The starting design is an 80-residue minibinder that lays its first strand alongside a strand of the target, while its second and third strands rest against a helical face. The target is a protein from an ascomycete fungus, or possibly one domain of it.

Target sequence: MFLSMLRGRLGFCWKSSVQRLRYYSTKGEQSIAEKLKNAFQPTQLQVEDISGGCGSMYQINITSEAFRGKPLVKQHRMVNEVLQEDIKNMHGLQLVTKSR

Starting binder: MSERLEELMDRMRALGYEVPPPEPYSDESVQTLILSGKEASEEVKRLAREYARELLKNGFKGAEAFEFLGMLFISYRRNQ

The two are predicted to dock like this:
Amino acid sequence: MFLSMLRGRLGFCWKSSVQRLRYYSTKGEQSIAEKLKNAFQPTQLQVEDISGGCGSMYQINITSEAFRGKPLVKQHRMVNEVLQEDIKNMHGLQLVTKSR
Amino acid sequence: MSERLEELMDRMRALGYEVPPPEPYSDESVQTLILSGKEASEEVKRLAREYARELLKNGFKGAEAFEFLGMLFISYRRNQ
Repeated sequence: MFLSMLRGRLGFCWKSSVQRLRYYSTKGEQSIAEKLKNAFQPTQLQVEDISGGCGSMYQINITSEAFRGKPLVKQHRMVNEVLQEDIKNMHGLQLVTKSR
Repeated sequence: MSERLEELMDRMRALGYEVPPPEPYSDESVQTLILSGKEASEEVKRLAREYARELLKNGFKGAEAFEFLGMLFISYRRNQ
């Protein structure tokens, strides 16, 4: 089965080390980050599940030119619209938007 | 932080909401989800609007409470 070879079980795989568990994002973090990358093409993006991996609390920092010239609430609504299905399952969200 | 801001945060927290302290050095904007897993009641909406007005008095710009999908958010920025 080629899948085992592609996983490169590796001595290369940082995942075999405890130190890489926090670096390697959860599926929820990956899904949210992918949506935000596709929607805003950010120059800086940070998505962190702060609920210990339960997917219920997130902190997001996003920098994108898409926010330039937009009122504060509009920037936040733009992100909320992209993440509307994800937000329904959240208990906490802190979002920082930057245009530079 | 003013006593009034702390009082309003505590009242919202007593209703079961996550209200972190406001960030003093946000570069552009901050949005905080206030409602946790349920639709906002009229009581908490009123408290959030009071909190936003109090944020304006304490040097935060553009502070506004708004709703999205029945959930309550507070947006603000602080320029230093």

Binder Gln31 and Leu33 pair backbone to backbone with target Leu95 and Leu93. Binder Phe66, Phe68, Met71 and Phe73 cover the helical stretch from target Val73 to Ile87. The structures and binding effects described here may be plausible, but all are computed and none has been measured. Each step alters the baseline, the best design so far.

The first step, Glu18→Pro, replaces a loop residue that lies against target Met57. The variant is predicted to bind worse and is dropped. Its pose is too uncertain for contacts to be read, though proline may restrict the loop unfavorably.

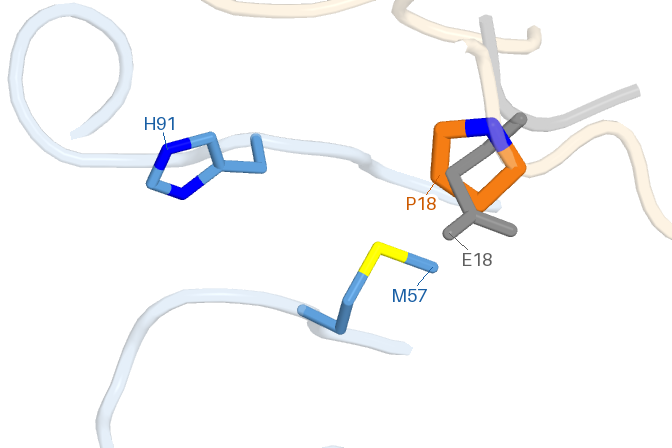
Glu18→Pro, with the old side chain in gray, the new one in orange, and target Met57 and His91 in blue. Throughout, dashed lines are the polar contacts of just the one model drawn; a bond that most other predictions lack is treated as absent in the text.

Gln31→Met alters a first-strand residue that touches target His76 and Leu95 and hydrogen-bonds to target Asn80. Predicted binding is about the same, so the baseline stands. Met31 only grazes target Leu95 and Val96, while binder Phe66 gains contact with target His76, perhaps offsetting the loss.

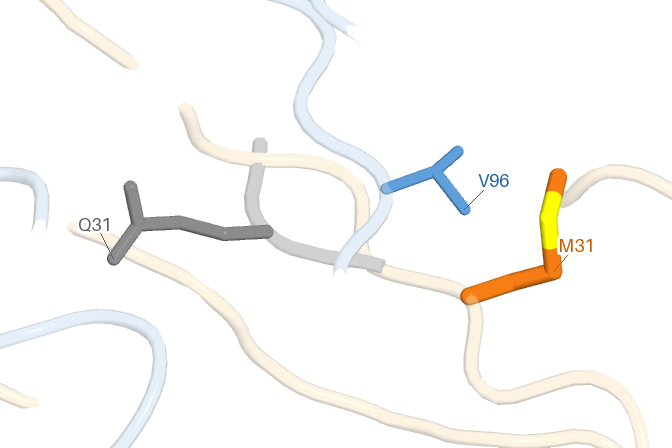
Gln31→Met near target Val96, with the old binder laid onto the new pose.

Ser29→Pro removes a first-strand serine that touches target Leu72 and hydrogen-bonds to target Thr97. The complex is predicted to be about as stable as before, and serine stays. Proline finds no lasting partner, which suggests that the serine's contacts are dispensable in this design.

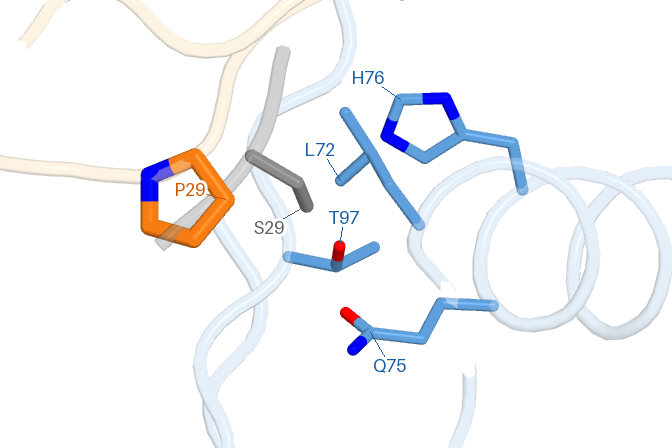
Ser29→Pro with target Leu72, Gln75, His76 and Thr97.

Leu35→Asn changes a loop residue that has no consistent contact with the target. The predicted effect is neutral, and the baseline is unchanged. Asparagine hydrogen-bonds to the backbone of target Met90, but here that bond may only repay the cost of shedding water.

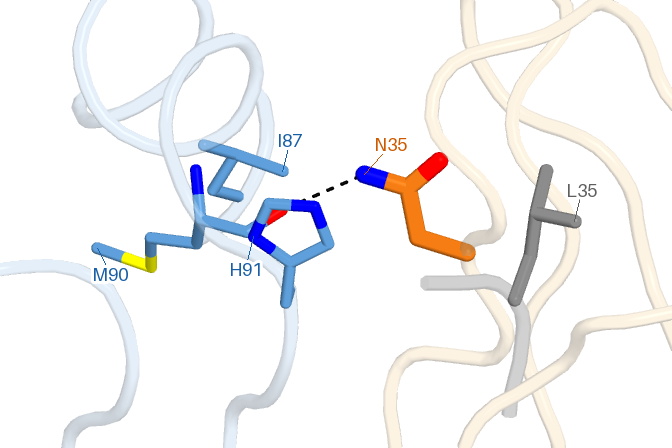
Leu35→Asn beside target Ile87, Met90 and His91.

In the third strand, Arg77→Leu replaces a side chain that just brushes target Leu72 and Gln75. The change is predicted to destabilize the complex greatly and is discarded. No reliable pose emerges, and the arginine's faint contacts do not explain so large a loss.

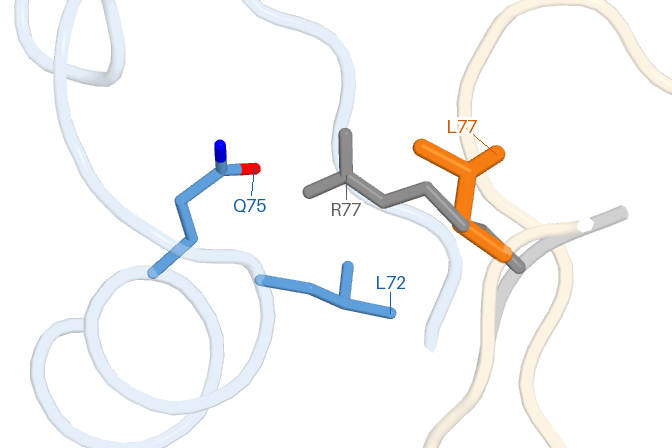
Arg77→Leu with target Leu72 and Gln75.

Ser36→Arg lengthens a loop residue resting on target His91. The variant is predicted to bind no better or worse, so it is set aside. Arginine keeps the contact and adds a hydrogen bond to the same histidine, a gain possibly cancelled by the cost of ordering a flexible side chain.

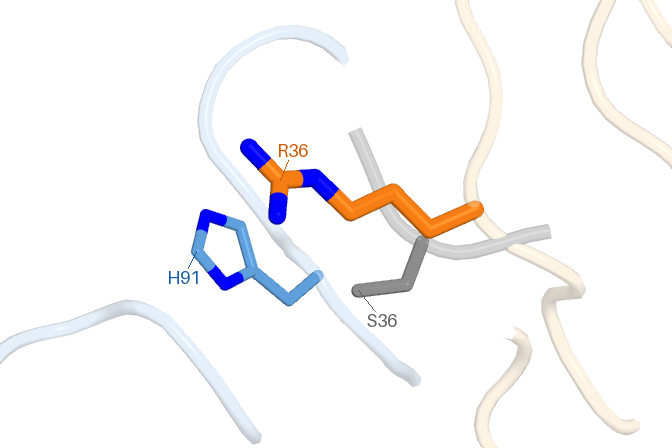
Ser36→Arg next to target His91.

The next step is Glu28→Trp + Leu33→Ala. Binder Glu28, in a loop, skims target Thr97, Lys98 and Ser99, while binder Leu33 sits against target Gly92 and Leu93. Predicted binding holds level, and neither change is kept. Trp28 lies against target Leu72 and Lys98, whereas Ala33 loses steady contact, including the backbone pairing. A gain may be balancing a loss, but the pair cannot establish that.

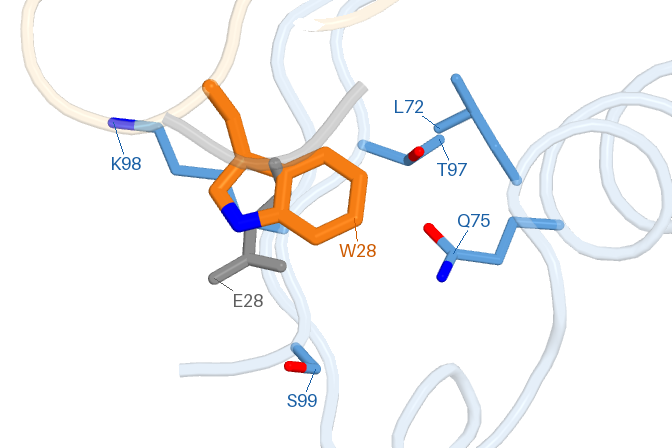
Glu28→Trp among target Leu72, Gln75, Thr97, Lys98 and Ser99.

Gly62→Glu adds a side chain in the second strand, where glycine scarcely reaches target Leu72. This is predicted to stabilize the complex, and it becomes the baseline. Glu62 now rests on that leucine, probably through its methylene groups. Replacing a flexible glycine may also steady the strand.

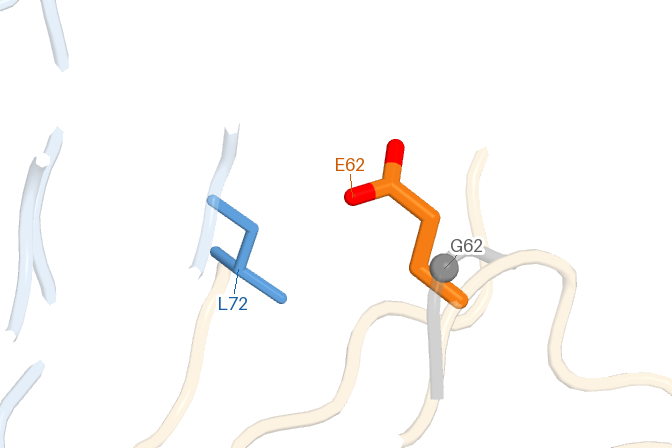
Gly62→Glu beside target Leu72.

Glu62→Trp then exchanges the glutamate on target Leu72 for a large aromatic ring. The variant is predicted to bind far worse, so Glu62 remains. Tryptophan reaches both target Leu72 and Val73, but binder Phe66 loses its hold on target Val73 and Arg77. The extra bulk seems to disrupt more valuable packing nearby.

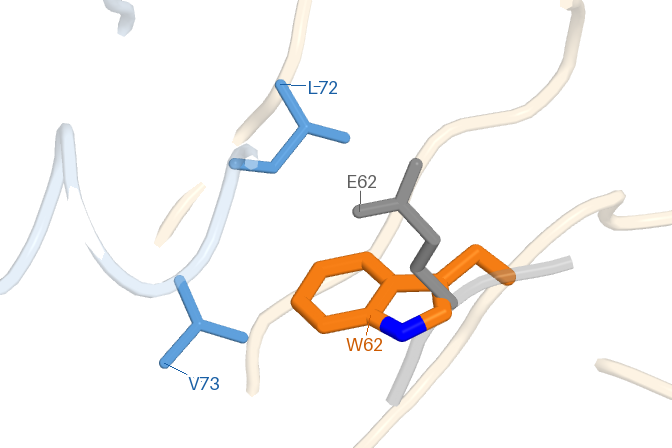
Glu62→Trp with target Leu72 and Val73.

Glu28→Gly + Gln31→Met follows. In this baseline, Glu28 touches target Val96 and forms a salt bridge with target Lys98, and Gln31 still meets target His76, Asn80 and Leu95. The pair is predicted to bind better, and both changes are carried forward. Met31 fits against those same target residues and preserves the backbone pairing. Gly28 makes little contact, but binder Asp27 takes over the salt bridge and the backbone of binder Ser29 hydrogen-bonds to target His76. Methionine alone was neutral in the starting design, so its fit may depend on Glu62 or on a more pliable loop, and neither change can take sole credit.

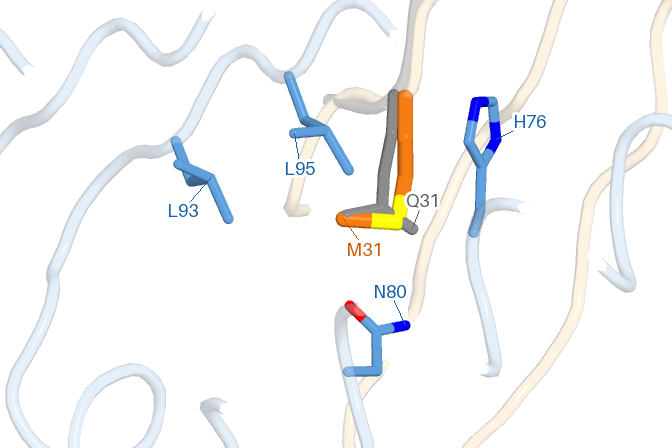
Gln31→Met among target His76, Asn80, Leu93 and Leu95.

Leu69→Lys puts a charge on a loop residue that leans on target Gln84. Predicted stability hardly moves, and leucine is retained. Lysine hydrogen-bonds to that glutamine and forms a salt bridge with target Glu81, but competition from water may leave these bonds worth little.

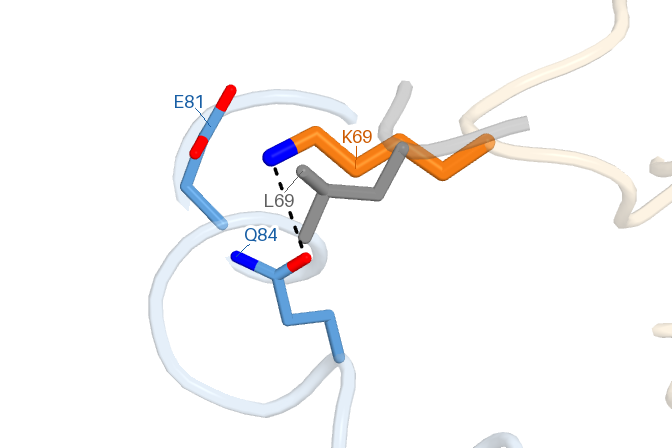
Leu69→Lys with target Glu81 and Gln84.

Leu69→Thr shortens the same side chain on target Gln84. Again the prediction is essentially unchanged, as is the baseline. Threonine makes only a glancing contact, so this position appears to contribute little with any of the residues tried.

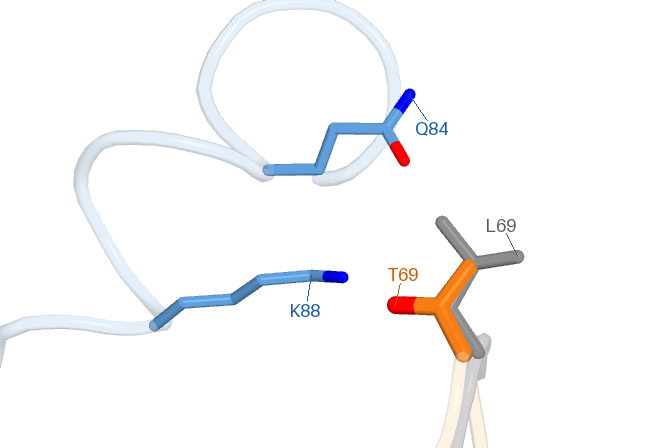
Leu69→Thr near target Gln84 and Lys88.

Leu35→Ile reshapes the loop leucine, which still lacks a steady partner. The variant is predicted to bind about equally well and is not adopted. Isoleucine also fails to engage the target, the likely reason that nothing shifts.

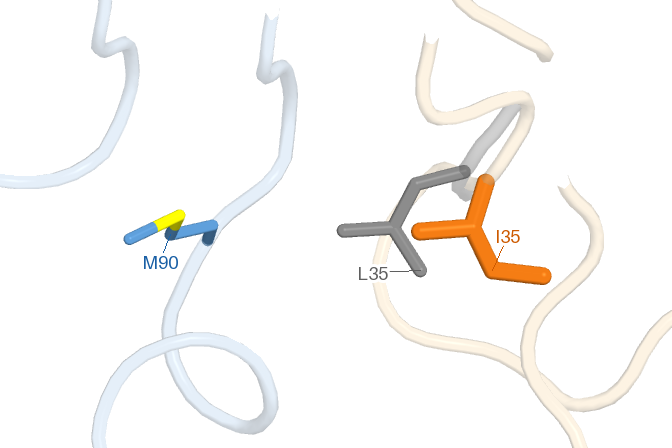
Leu35→Ile near target Met90, with the old binder laid onto the new pose.

Thr32→Gln extends a first-strand residue that lightly touches target Leu93 and Gln94. A more stable complex is predicted, and Gln32 joins the baseline. It hydrogen-bonds to target Gln94, while binder Ser36 gains a bond to the backbone of target Met90. The longer amide probably spans a gap between the paired strands that threonine cannot.

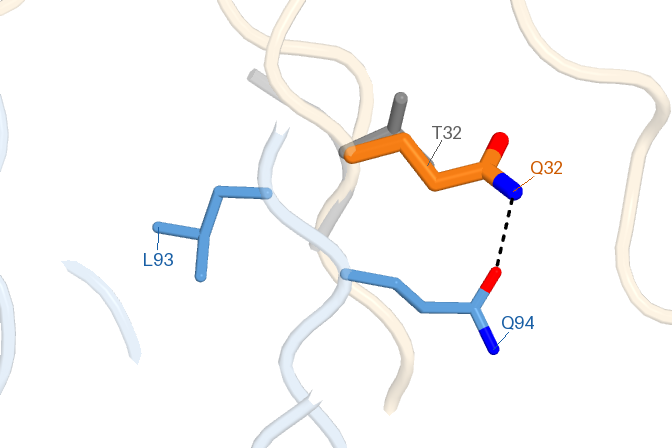
Thr32→Gln with target Leu93 and Gln94.

Tyr76→Leu removes a third-strand ring in marginal contact with target Leu72. The change is predicted to destabilize the complex, so tyrosine stays. Leucine's contact is just as marginal, but the interface rearranges. Binder Tyr25, Ser29 and Met31 gain contacts, while the hydrogen bonds from binder Ser29, Gln32 and Ser36 to target His76, Gln94 and Met90 disappear. The tyrosine may help hold the binder's sheet in position.

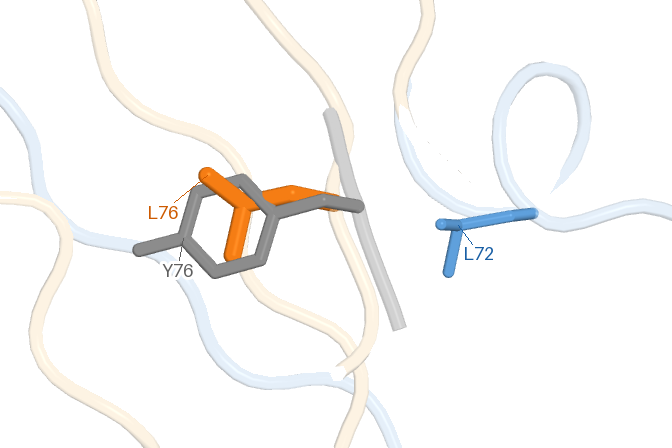
Tyr76→Leu beside target Leu72.

Val30→Arg + Phe66→Tyr alters the first and second strands, where valine lies on target Gln94 and phenylalanine on target Val73 and His76. This design is predicted to bind worse and is dropped. Arg30 brushes several residues without settling, Tyr66 keeps only target Val73, and binder Gln32 loses its bond to target Gln94. New contacts between binder Ser36 and target His91 apparently do not compensate. Either of the larger, more polar side chains could be responsible.

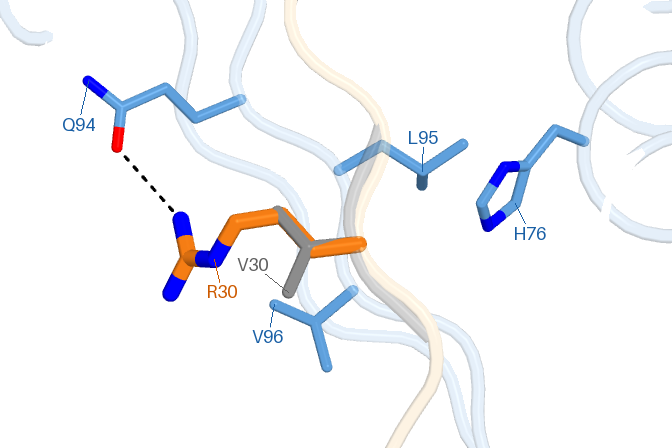
Val30→Arg among target His76, Gln94, Leu95 and Val96.

In Glu23→Tyr + Ser75→Leu, the loop glutamate starts out grazing target Gln94, and the third-strand serine touches target Leu72 and hydrogen-bonds to target His76. Together the changes are predicted to destabilize the complex severely, and neither is kept. Tyr23 bonds to target Gln59 and lies on target Gln94, while binder Val30 loses its packing there and binder Gln32 its hydrogen bond. Leu75 touches target Val73 and His76, but the histidine loses its bonds to binder positions 29 and 75. Either change, or both, may be displacing useful interactions.

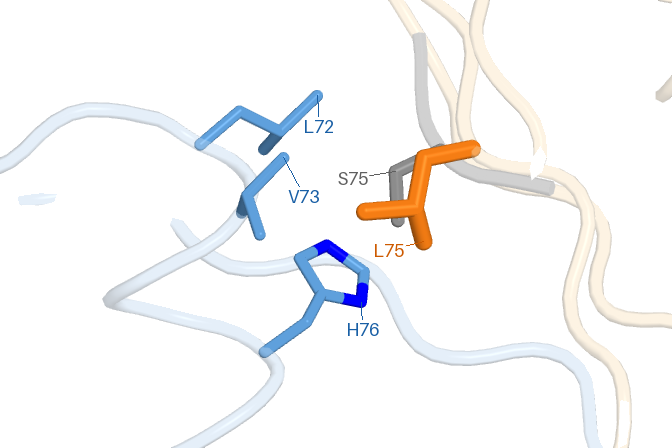
Ser75→Leu with target Leu72, Val73 and His76.

Leu35→Asn returns on the current baseline, where leucine remains without a regular target contact. This time the design is predicted to bind better, and the change is kept. Asn35 rests on target His91 and hydrogen-bonds to its backbone. Binder Met31 also reaches target Leu93, while binder Leu33 and Ser36 give up contacts with target Met90. The changes accepted since the earlier attempt may have positioned the loop so that the amide finds a more useful partner.

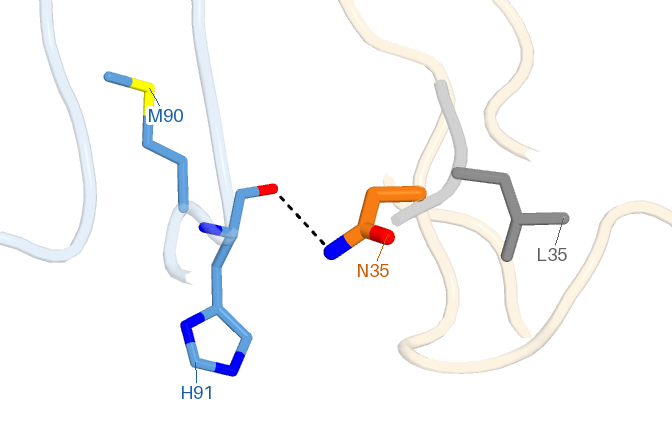
Leu35→Asn beside target Met90 and His91.

This design is the best overall and is predicted to bind far better than the start, with a confidently modelled interface. It carries Glu28→Gly + Gln31→Met + Thr32→Gln + Leu35→Asn + Gly62→Glu.

Final binder: MSERLEELMDRMRALGYEVPPPEPYSDGSVMQLINSGKEASEEVKRLAREYARELLKNGFKEAEAFEFLGMLFISYRRNQ

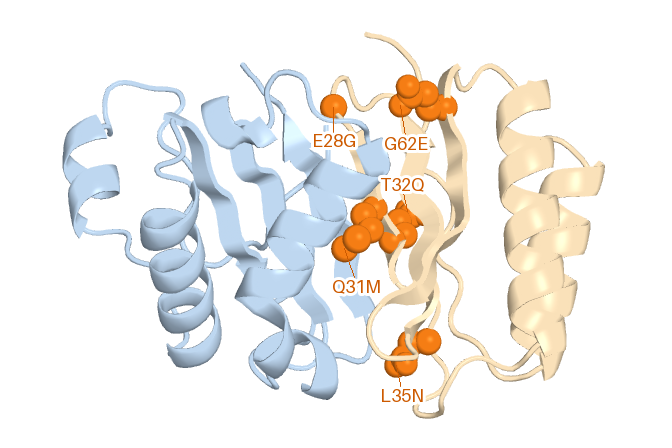
The final complex, with the target in pale blue, the binder in pale orange, and side chains that differ from the start as orange spheres.

Against this target, the predictions favor a binder strand whose positions 29, 31 and 33 pair with the backbone of target Thr97, Leu95 and Leu93. Along it, they favor a flexible nonpolar Met31, accepted together with Gly28, against target His76, Asn80, Leu93 and Leu95. Amides suit binder positions 32 and 35, where they reach target Gln94 and the backbone of target His91, although Asn35 helps only in the later design. On the helical face, the preferred model keeps binder Phe66 and Phe68 as aromatic cover, a slender Glu62 on target Leu72, and a small polar Ser75 bonded to target His76.

The predictions disfavor proline at binder position 18, tryptophan at 62, and leucine in place of binder Tyr76 or Arg77, little as those last residues touch the target. They also disfavor the pairs Val30→Arg + Phe66→Tyr and Glu23→Tyr + Ser75→Leu. Extra polar bonds from long, charged side chains at binder positions 36 and 69 bring no predicted gain, and new contacts look most promising when they leave the hydrogen bonds to target His76 and Gln94 intact.